The starting design is a nanobody (VHH) directed at a DUF480 domain-containing protein from Enterobacteriaceae, possibly at just one domain of it.

Target: MNQRSLTPLEARVLAVLVEKESTVPDSYPLSANALTAGCNQKTARDPVMDVSEAEVLAAVEELKALH

Starting design: QVQLQESGGGLVQAGGSLRLSCAASGSTSGIYAMGWYRQAPGKEREFVAGISSLGSTDYADSVKGRFTISRDNAKNTVYLQMNSLKPEDTAVYYCAVLKTIGLGMGSYEPEHMDYWGQGTQVTVSS

Co-folded model of the target and the binder:
Amino acid sequence: MNQRSLTPLEARVLAVLVEKESTVPDSYPLSANALTAGCNQKTARDPVMDVSEAEVLAAVEELKALH
Amino acid sequence: QVQLQESGGGLVQAGGSLRLSCAASGSTSGIYAMGWYRQAPGKEREFVAGISSLGSTDYADSVKGRFTISRDNAKNTVYLQMNSLKPEDTAVYYCAVLKTIGLGMGSYEPEHMDYWGQGTQVTVSS
């Protein structure tokens, strides 16, 4: 198990997945596009992010490596 | 929808090699990962190897060091190079595609895969 802290985007990715699994289970799991939109949501997000799908997928790969 | 076409299966002697191919067509945008699975008679379908769109690979313990997964993104094609084949590798091999991401993102459980091929038979004789 890696001992590093999550980046802000990695934390956002996990938070979005937890939120969507709980609140909109019929739309979960998410496409890469939907996950990116969730990370960039302008409401209920602090800070608001403007990240690309490629950056989101790279964060997913890092999270996958941490298990 | 995504259509998957496997090829490269066949009969091979123990110790031999085969290379499987799986070409994806149709709605191929947004494919996050592709993988190979296998099912022997009387057994559950099991994970063999997977590769993400960023090139990260994963293997079942039983095939590590013998099998290599690779991907040609331009062709939406995944390959499985199978070396040092054993009779225990005899199975129908299936290609599968993942277009969605969930909290089980480090898992290649068959239940998580979104589209499946029809399978190709690999038979390894003693």

All structures and effects on binding here are computed estimates, not measured results. Numbering is sequential along each chain, not an antibody scheme.

The binder's CDR3 lies across a largely hydrophobic patch. Its Thr100, Ile101 and Leu103 meet the target's Tyr28–Leu30 loop and nearby helices, while Met105 and Tyr108 reach the helix running through target Leu57–Lys64. Tyr32 in CDR1 and Ser52 and Leu54 in CDR2 also meet that helix. Each trial modifies the best design so far, called the baseline.

The first trial is I101D+L103V. Ile101 packs against target Ala32, Leu35 and Val60 and forms a backbone-to-backbone hydrogen bond with Leu30. Leu103 contacts target Leu17 and Val18, and its backbone bonds to Tyr28. The variant is predicted to bind far worse. No reliable pose emerges, plausibly because aspartate brings charge into a nonpolar site and valine has less reach.

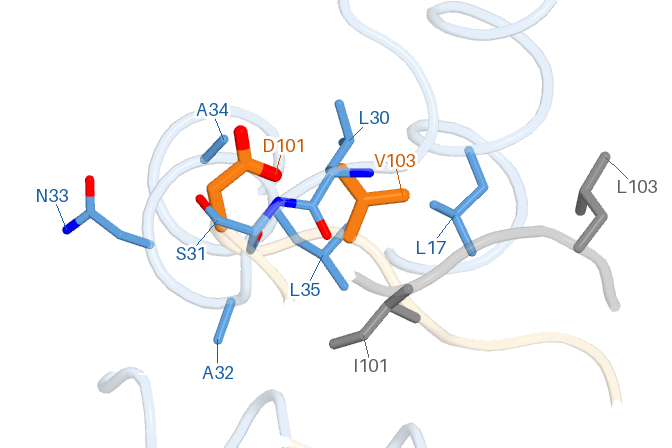
I101D+L103V is laid onto the baseline pose near target Leu17, Leu30 and Leu35, with old side chains gray, new ones orange and target residues blue. Only one of the repeated predictions is pictured each time, with dashes for its possible hydrogen bonds; only those that persist from model to model count as bonds in the text.

T100W+M105P replaces Thr100, which rests on target Pro29 and Leu30, and Met105, which rests on Val60 and Leu63. When the pair is introduced, predicted binding is greatly weakened. The placement becomes uncertain; proline may distort CDR3, though tryptophan could also contribute.

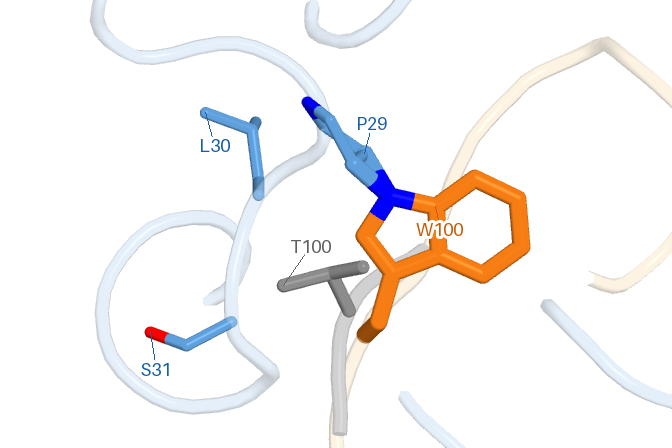
T100W is shown beside target Pro29, Leu30 and Ser31.

T100V+M105Y alters the same contacts. With it, the binder is expected to hold the target much less firmly, and no convincing pose appears. Valine keeps threonine's shape without its hydroxyl, while a rigid tyrosine ring may fit poorly where methionine can bend.

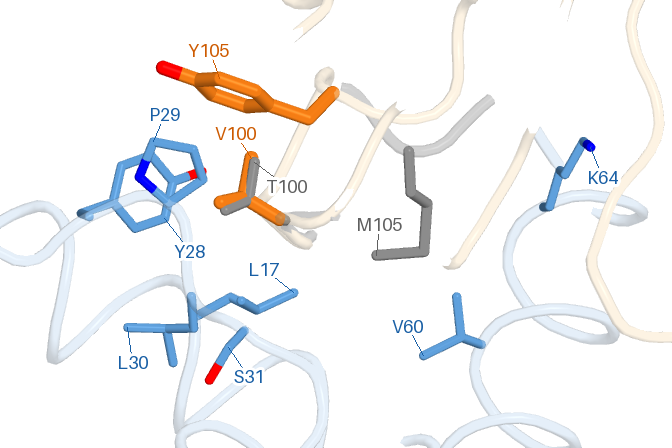
T100V+M105Y is overlaid on the baseline pose near target Pro29, Leu30 and Val60.

In L54I+Y108D, Leu54 starts against target Leu57, Ala58 and Glu61, and Tyr108 hydrogen-bonds to Lys64. The pair likely disfavors complex formation. Ile54 keeps only Glu61, and Asp108 finds no stable partner, despite its charge being opposite to lysine's. Ser52 loses its bond to Glu61, Met105 moves from Val60 and Leu63 to Pro29, and Ile101 gains Leu17. A looser grip on the helix may be the cost.

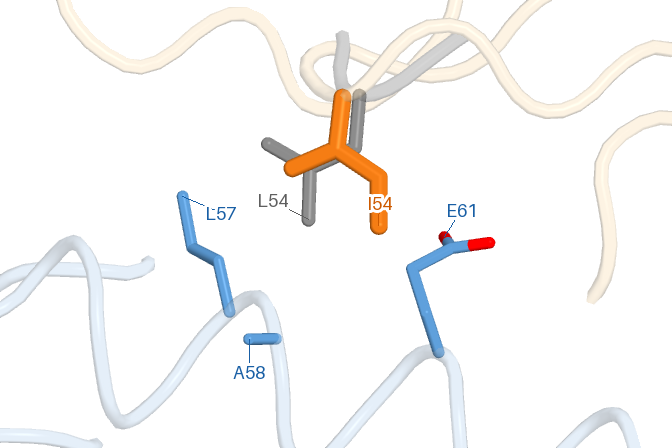
L54I is shown with target Leu57, Ala58 and Glu61.

Y32L+Y108F replaces Tyr32, which packs on target Leu57 and Val60 and hydrogen-bonds to Glu61, and Tyr108, the partner of Lys64. What it produces is tighter predicted binding, and it becomes the baseline. Leu32 keeps only Leu57, and Phe108 has no steady contact. Ile101 exchanges target Ala32 for Leu17, and Leu54 leaves Ala58. The contacts do not readily explain the gain, but the tyrosine hydrogen bonds appear dispensable.

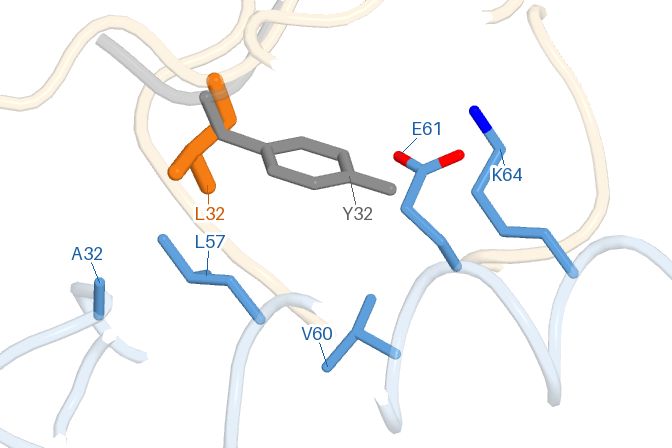
Y32L is shown among target Leu57, Val60 and Glu61.

L54S+G106A changes Leu54, now resting on target Glu61, and Gly106, which grazes Lys64. For predicted binding it is essentially inconsequential, so the baseline stays. Ser54 has no lasting contact and Ser52 loses Glu61, but the Ala106 backbone bonds to Lys64. Met105 gains target Leu17 as Ile101 trades it for Ala32. Gains and losses may cancel.

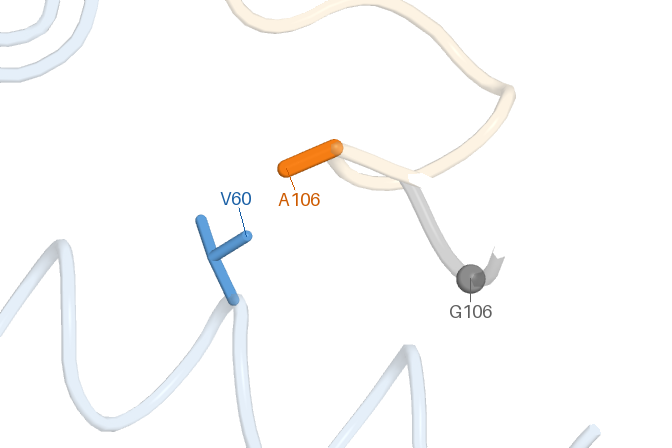
G106A is shown near target Val60, with the old binder laid onto the new pose.

G102F+L103R changes Gly102, which skims target Leu17, Tyr28 and Pro29, and Leu103, on Leu17 and Val18. This variant is modelled to bind far worse, with no dependable pose. Phenylalanine may lack room, and arginine would bring charge to a hydrophobic surface.

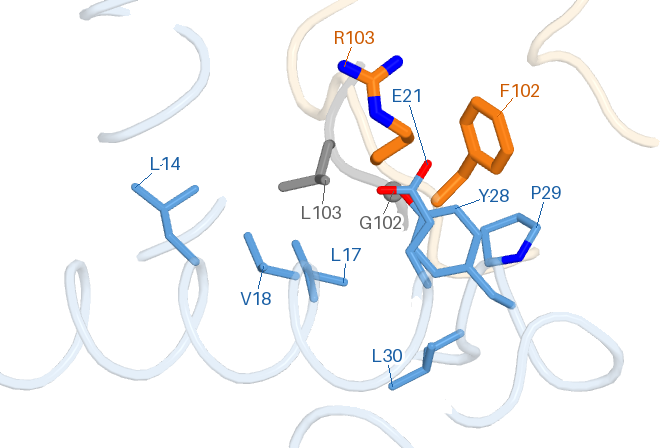
G102F+L103R is laid onto the baseline pose near target Leu17, Val18, Tyr28 and Pro29.

K99I+I101M replaces Lys99, lightly touching target Leu30 and Ser31, and Ile101, now against Leu17, Leu35 and Val60. Introducing it sharply weakens predicted binding and leaves the pose unresolved. Methionine is nonpolar but unbranched, so shape may matter at 101; Lys99 might also support the loop.

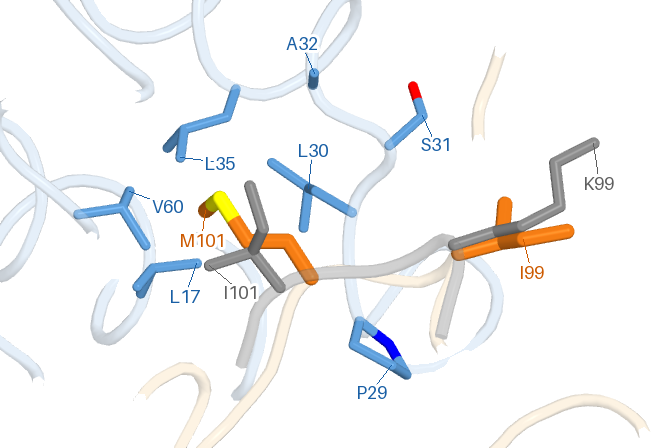
K99I+I101M is overlaid on the baseline pose near target Leu30, Ser31 and Leu35.

S52G+G102P removes the serine that bonds to target Glu61 and the glycine beside Tyr28 and Pro29. With these replacements, the modelled hold is much less firm. No clear pose remains, perhaps because proline restricts the backbone between Ile101 and Leu103 while a CDR2 hydrogen bond is also lost.

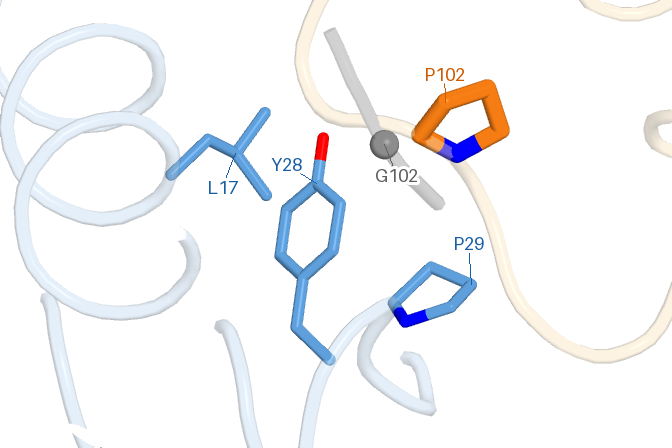
G102P is laid onto the baseline pose beside target Leu17, Tyr28 and Pro29.

K99R+T100S makes conservative changes to residues bordering target Pro29, Leu30 and Ser31. It likely disfavors complex formation strongly, and the binder cannot be placed reliably. Serine lacks threonine's methyl group and arginine is bulkier than lysine, so preserving polarity and charge seems insufficient here.

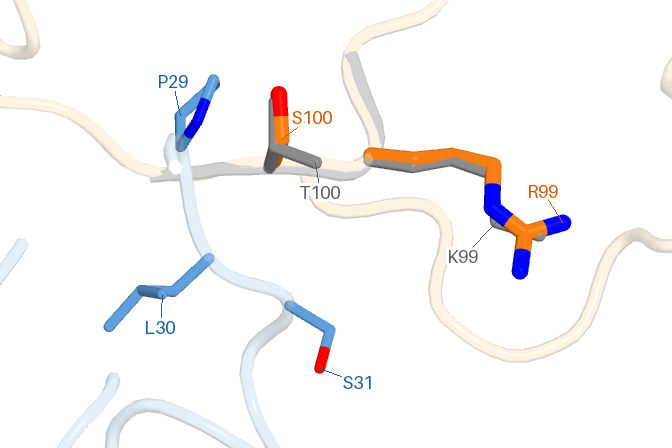
K99R+T100S is shown with target Pro29, Leu30 and Ser31.

L54P+I101V changes the residue on target Glu61 and the one against Leu17, Leu35 and Val60. The computed result is weaker binding. Both new residues keep those partners, and the backbone bond to Leu30 survives, so the contacts give no explanation. Valine may fill the site less completely, or proline may strain CDR2.

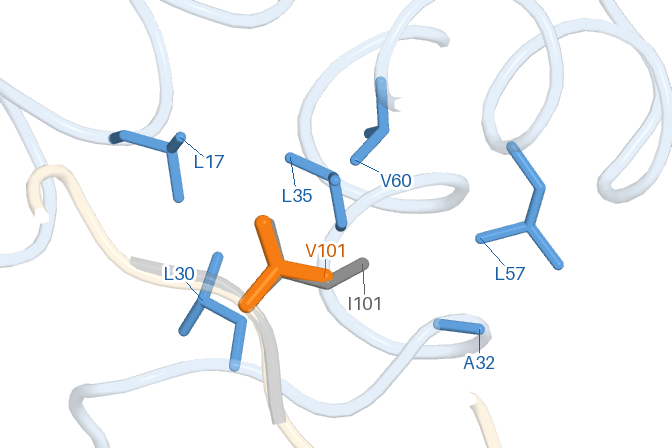
I101V is shown among target Leu17, Leu30, Leu35 and Val60.

L54Y+G102V enlarges Leu54, on target Glu61, and Gly102, near Leu17, Tyr28 and Pro29. For predicted binding it is very harmful, leaving no trustworthy pose. As with phenylalanine and proline, position 102 may not accommodate valine, although Tyr54 could share the blame.

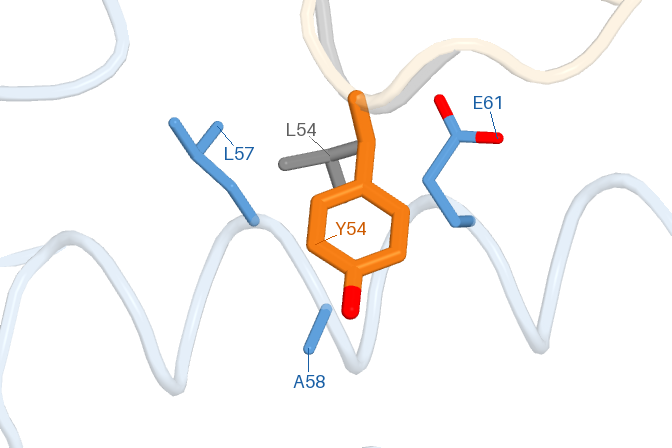
L54Y is overlaid on the baseline pose by target Leu57, Ala58 and Glu61.

S52Y+I101M replaces the serine bonded to target Glu61 and the isoleucine in the hydrophobic patch. The variant is expected to bind far worse, without a settled pose. Methionine at 101 has now accompanied a large loss with different partners, which casts suspicion on it, though tyrosine may also crowd the helix.

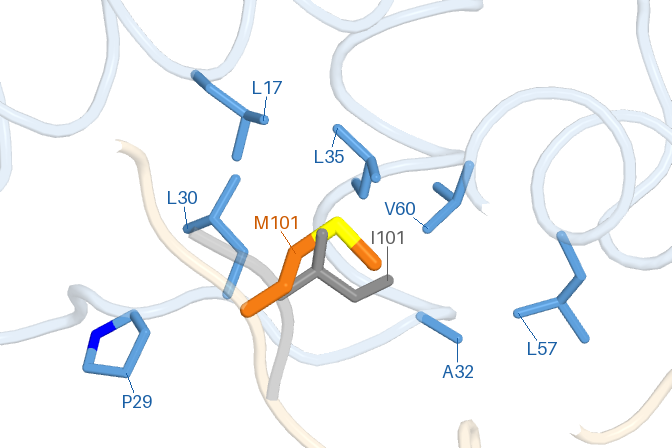
I101M is shown near target Leu17, Leu35 and Val60.

I101L+L103I swaps the isomers that pack on target Leu17, Leu35 and Val60 and on Leu17 and Val18. When it enters the baseline, computed binding drops steeply and the pose becomes uncertain. Size and hydrophobicity are unchanged, which suggests that the branching point matters at one or both positions.

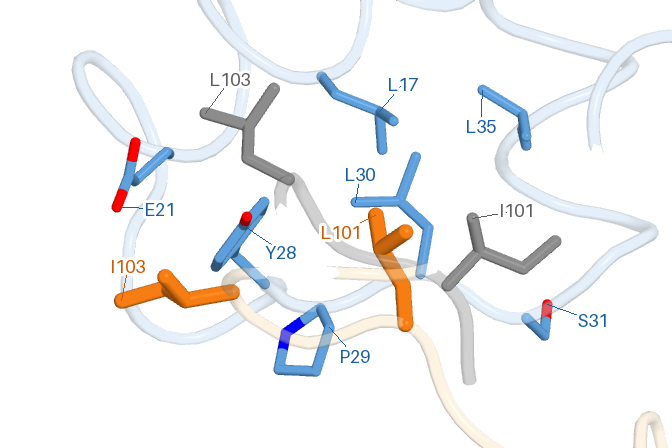
I101L+L103I is laid onto the baseline pose near target Leu17, Leu30 and Leu35.

L54Y+G102N returns to the leucine on target Glu61 and the glycine skimming the Tyr28 loop. With it, the binder is predicted to hold far less firmly, again without a credible pose. Polar asparagine does not rescue the pair, consistent with a need for glycine, though Tyr54 remains a possible cause.

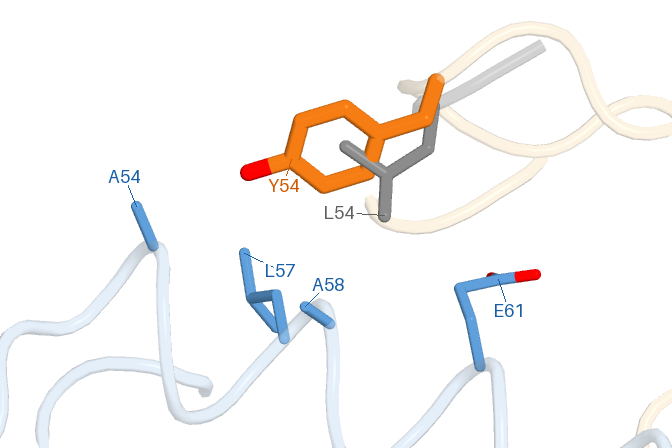
L54Y is overlaid on the baseline pose near target Ala54, Leu57, Ala58 and Glu61.

L54I+I101F alters the contact with target Glu61 and the packing on Leu17, Leu35 and Val60. It likely disfavors the complex heavily, and no firm placement results. Ile54 earlier allowed a pose, so an oversized ring at 101 is the likelier culprit.

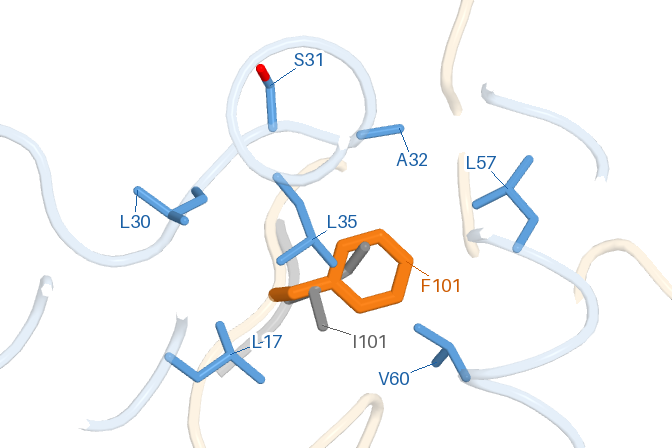
I101F is shown among target Leu17, Leu35, Leu57 and Val60.

L32I+D58E changes Leu32, on target Leu57, and the binder's Asp58, which has no regular partner. It produces tighter predicted binding and becomes the baseline. Glu58 forms a salt bridge with target Lys64, plausibly through its longer reach, while Ile32 only brushes target Ala32. Leu54 packs on Leu57 and Ala58, Met105 gains Leu14, and Ile101 loses Leu17. Either replacement could contribute.

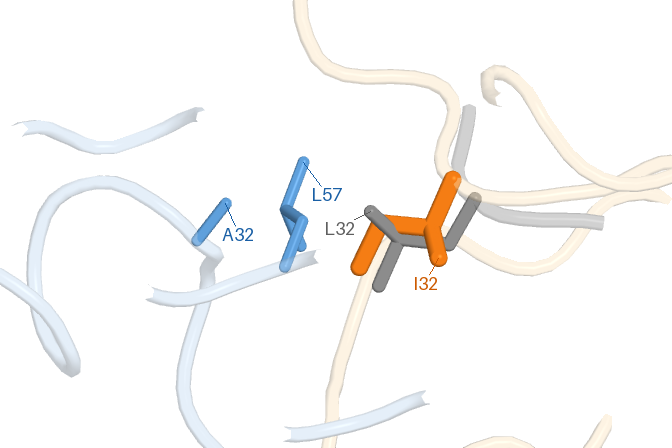
L32I is shown with target Ala32 and Leu57.

T100F+S107H replaces Thr100, on target Pro29 and Leu30, and Ser107, which grazes Lys64. For predicted binding it is harmful. Phe100 keeps its partners and adds Ser31, so a ring can fit here, and Ile101 regains Leu17. However, His107 packs on Lys64, the Glu58 salt bridge disappears, and Met105 loses Leu14 and Leu17. Histidine may be competing for the lysine.

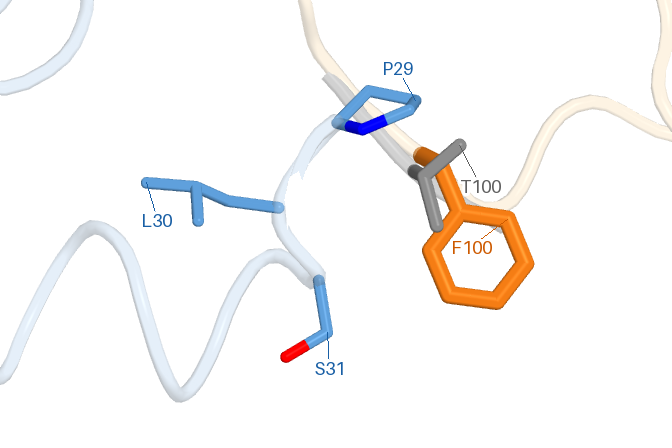
T100F is shown beside target Pro29, Leu30 and Ser31.

I32Y+F108Y restores the original tyrosines in place of residues that only brush target Ala32 and Lys64. The variant is predicted to bind far worse. Tyr32 regains Val60 and its bond to Glu61, Tyr108 merely grazes Lys64, and Ile101 regains target Ala32. Meanwhile Leu54 loses Leu57, and Met105 loses Leu14 and Leu17. The tyrosines may shift the binder off its better packing; Glu58, still present, does not compensate.

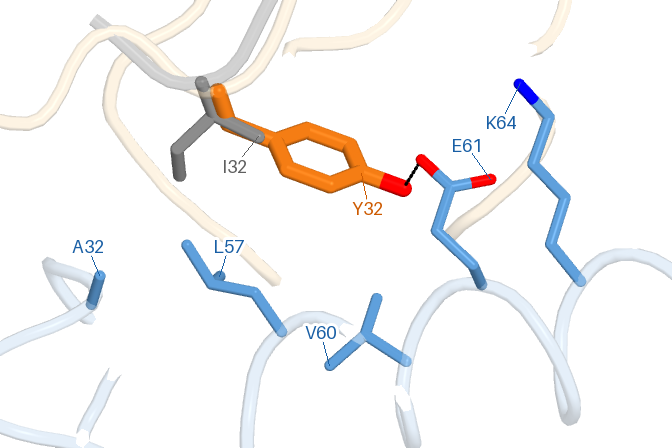
I32Y is shown with target Leu57, Val60 and Glu61.

The best design carries Y32I+D58E+Y108F. It has a confidently modelled interface and is predicted to bind far better than the start.

Final design: QVQLQESGGGLVQAGGSLRLSCAASGSTSGIIAMGWYRQAPGKEREFVAGISSLGSTEYADSVKGRFTISRDNAKNTVYLQMNSLKPEDTAVYYCAVLKTIGLGMGSFEPEHMDYWGQGTQVTVSS

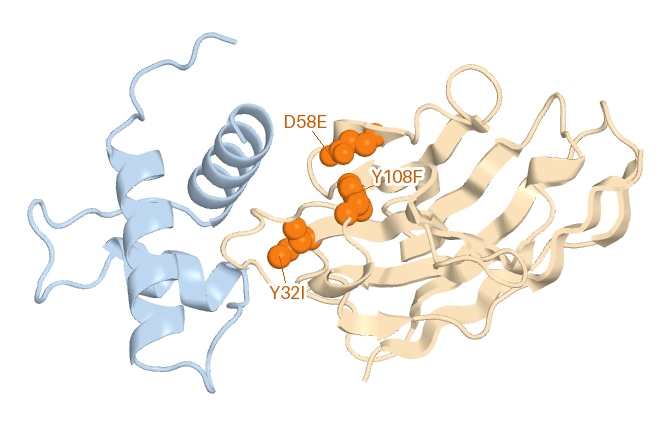
The whole final complex shows the target in pale blue and the binder in pale orange, with side chains that differ from the start as orange spheres.

The predictions favor a closely fitted CDR3. Thr100 rests on target Pro29 and Leu30, branched Ile101 on Leu35 and Val60, and Leu103 on Leu17 and Val18, with backbone hydrogen bonds to Leu30 and Tyr28. Gly102 links them without adding bulk, and flexible Met105 spans target Leu14, Leu17, Val60, Leu63 and Lys64. Every trial altering positions 99–103 or 105 lowers predicted binding, even with conservative replacements, although paired changes leave individual blame uncertain.

Along the target's helix, the predictions favor small hydroxyl residues, Ser52 and Ser56, bonding to Glu61, and Glu58 reaching Lys64. Leu54 covers target Leu57 and Ala58, though it seems less essential. Binder positions 32 and 108 do best as isoleucine and phenylalanine, despite making little contact. The modelled results argue against tyrosines at those two positions together, charge or altered shape in the CDR3 core, any side chain at 102, and neighbors that disturb the salt bridge to Lys64.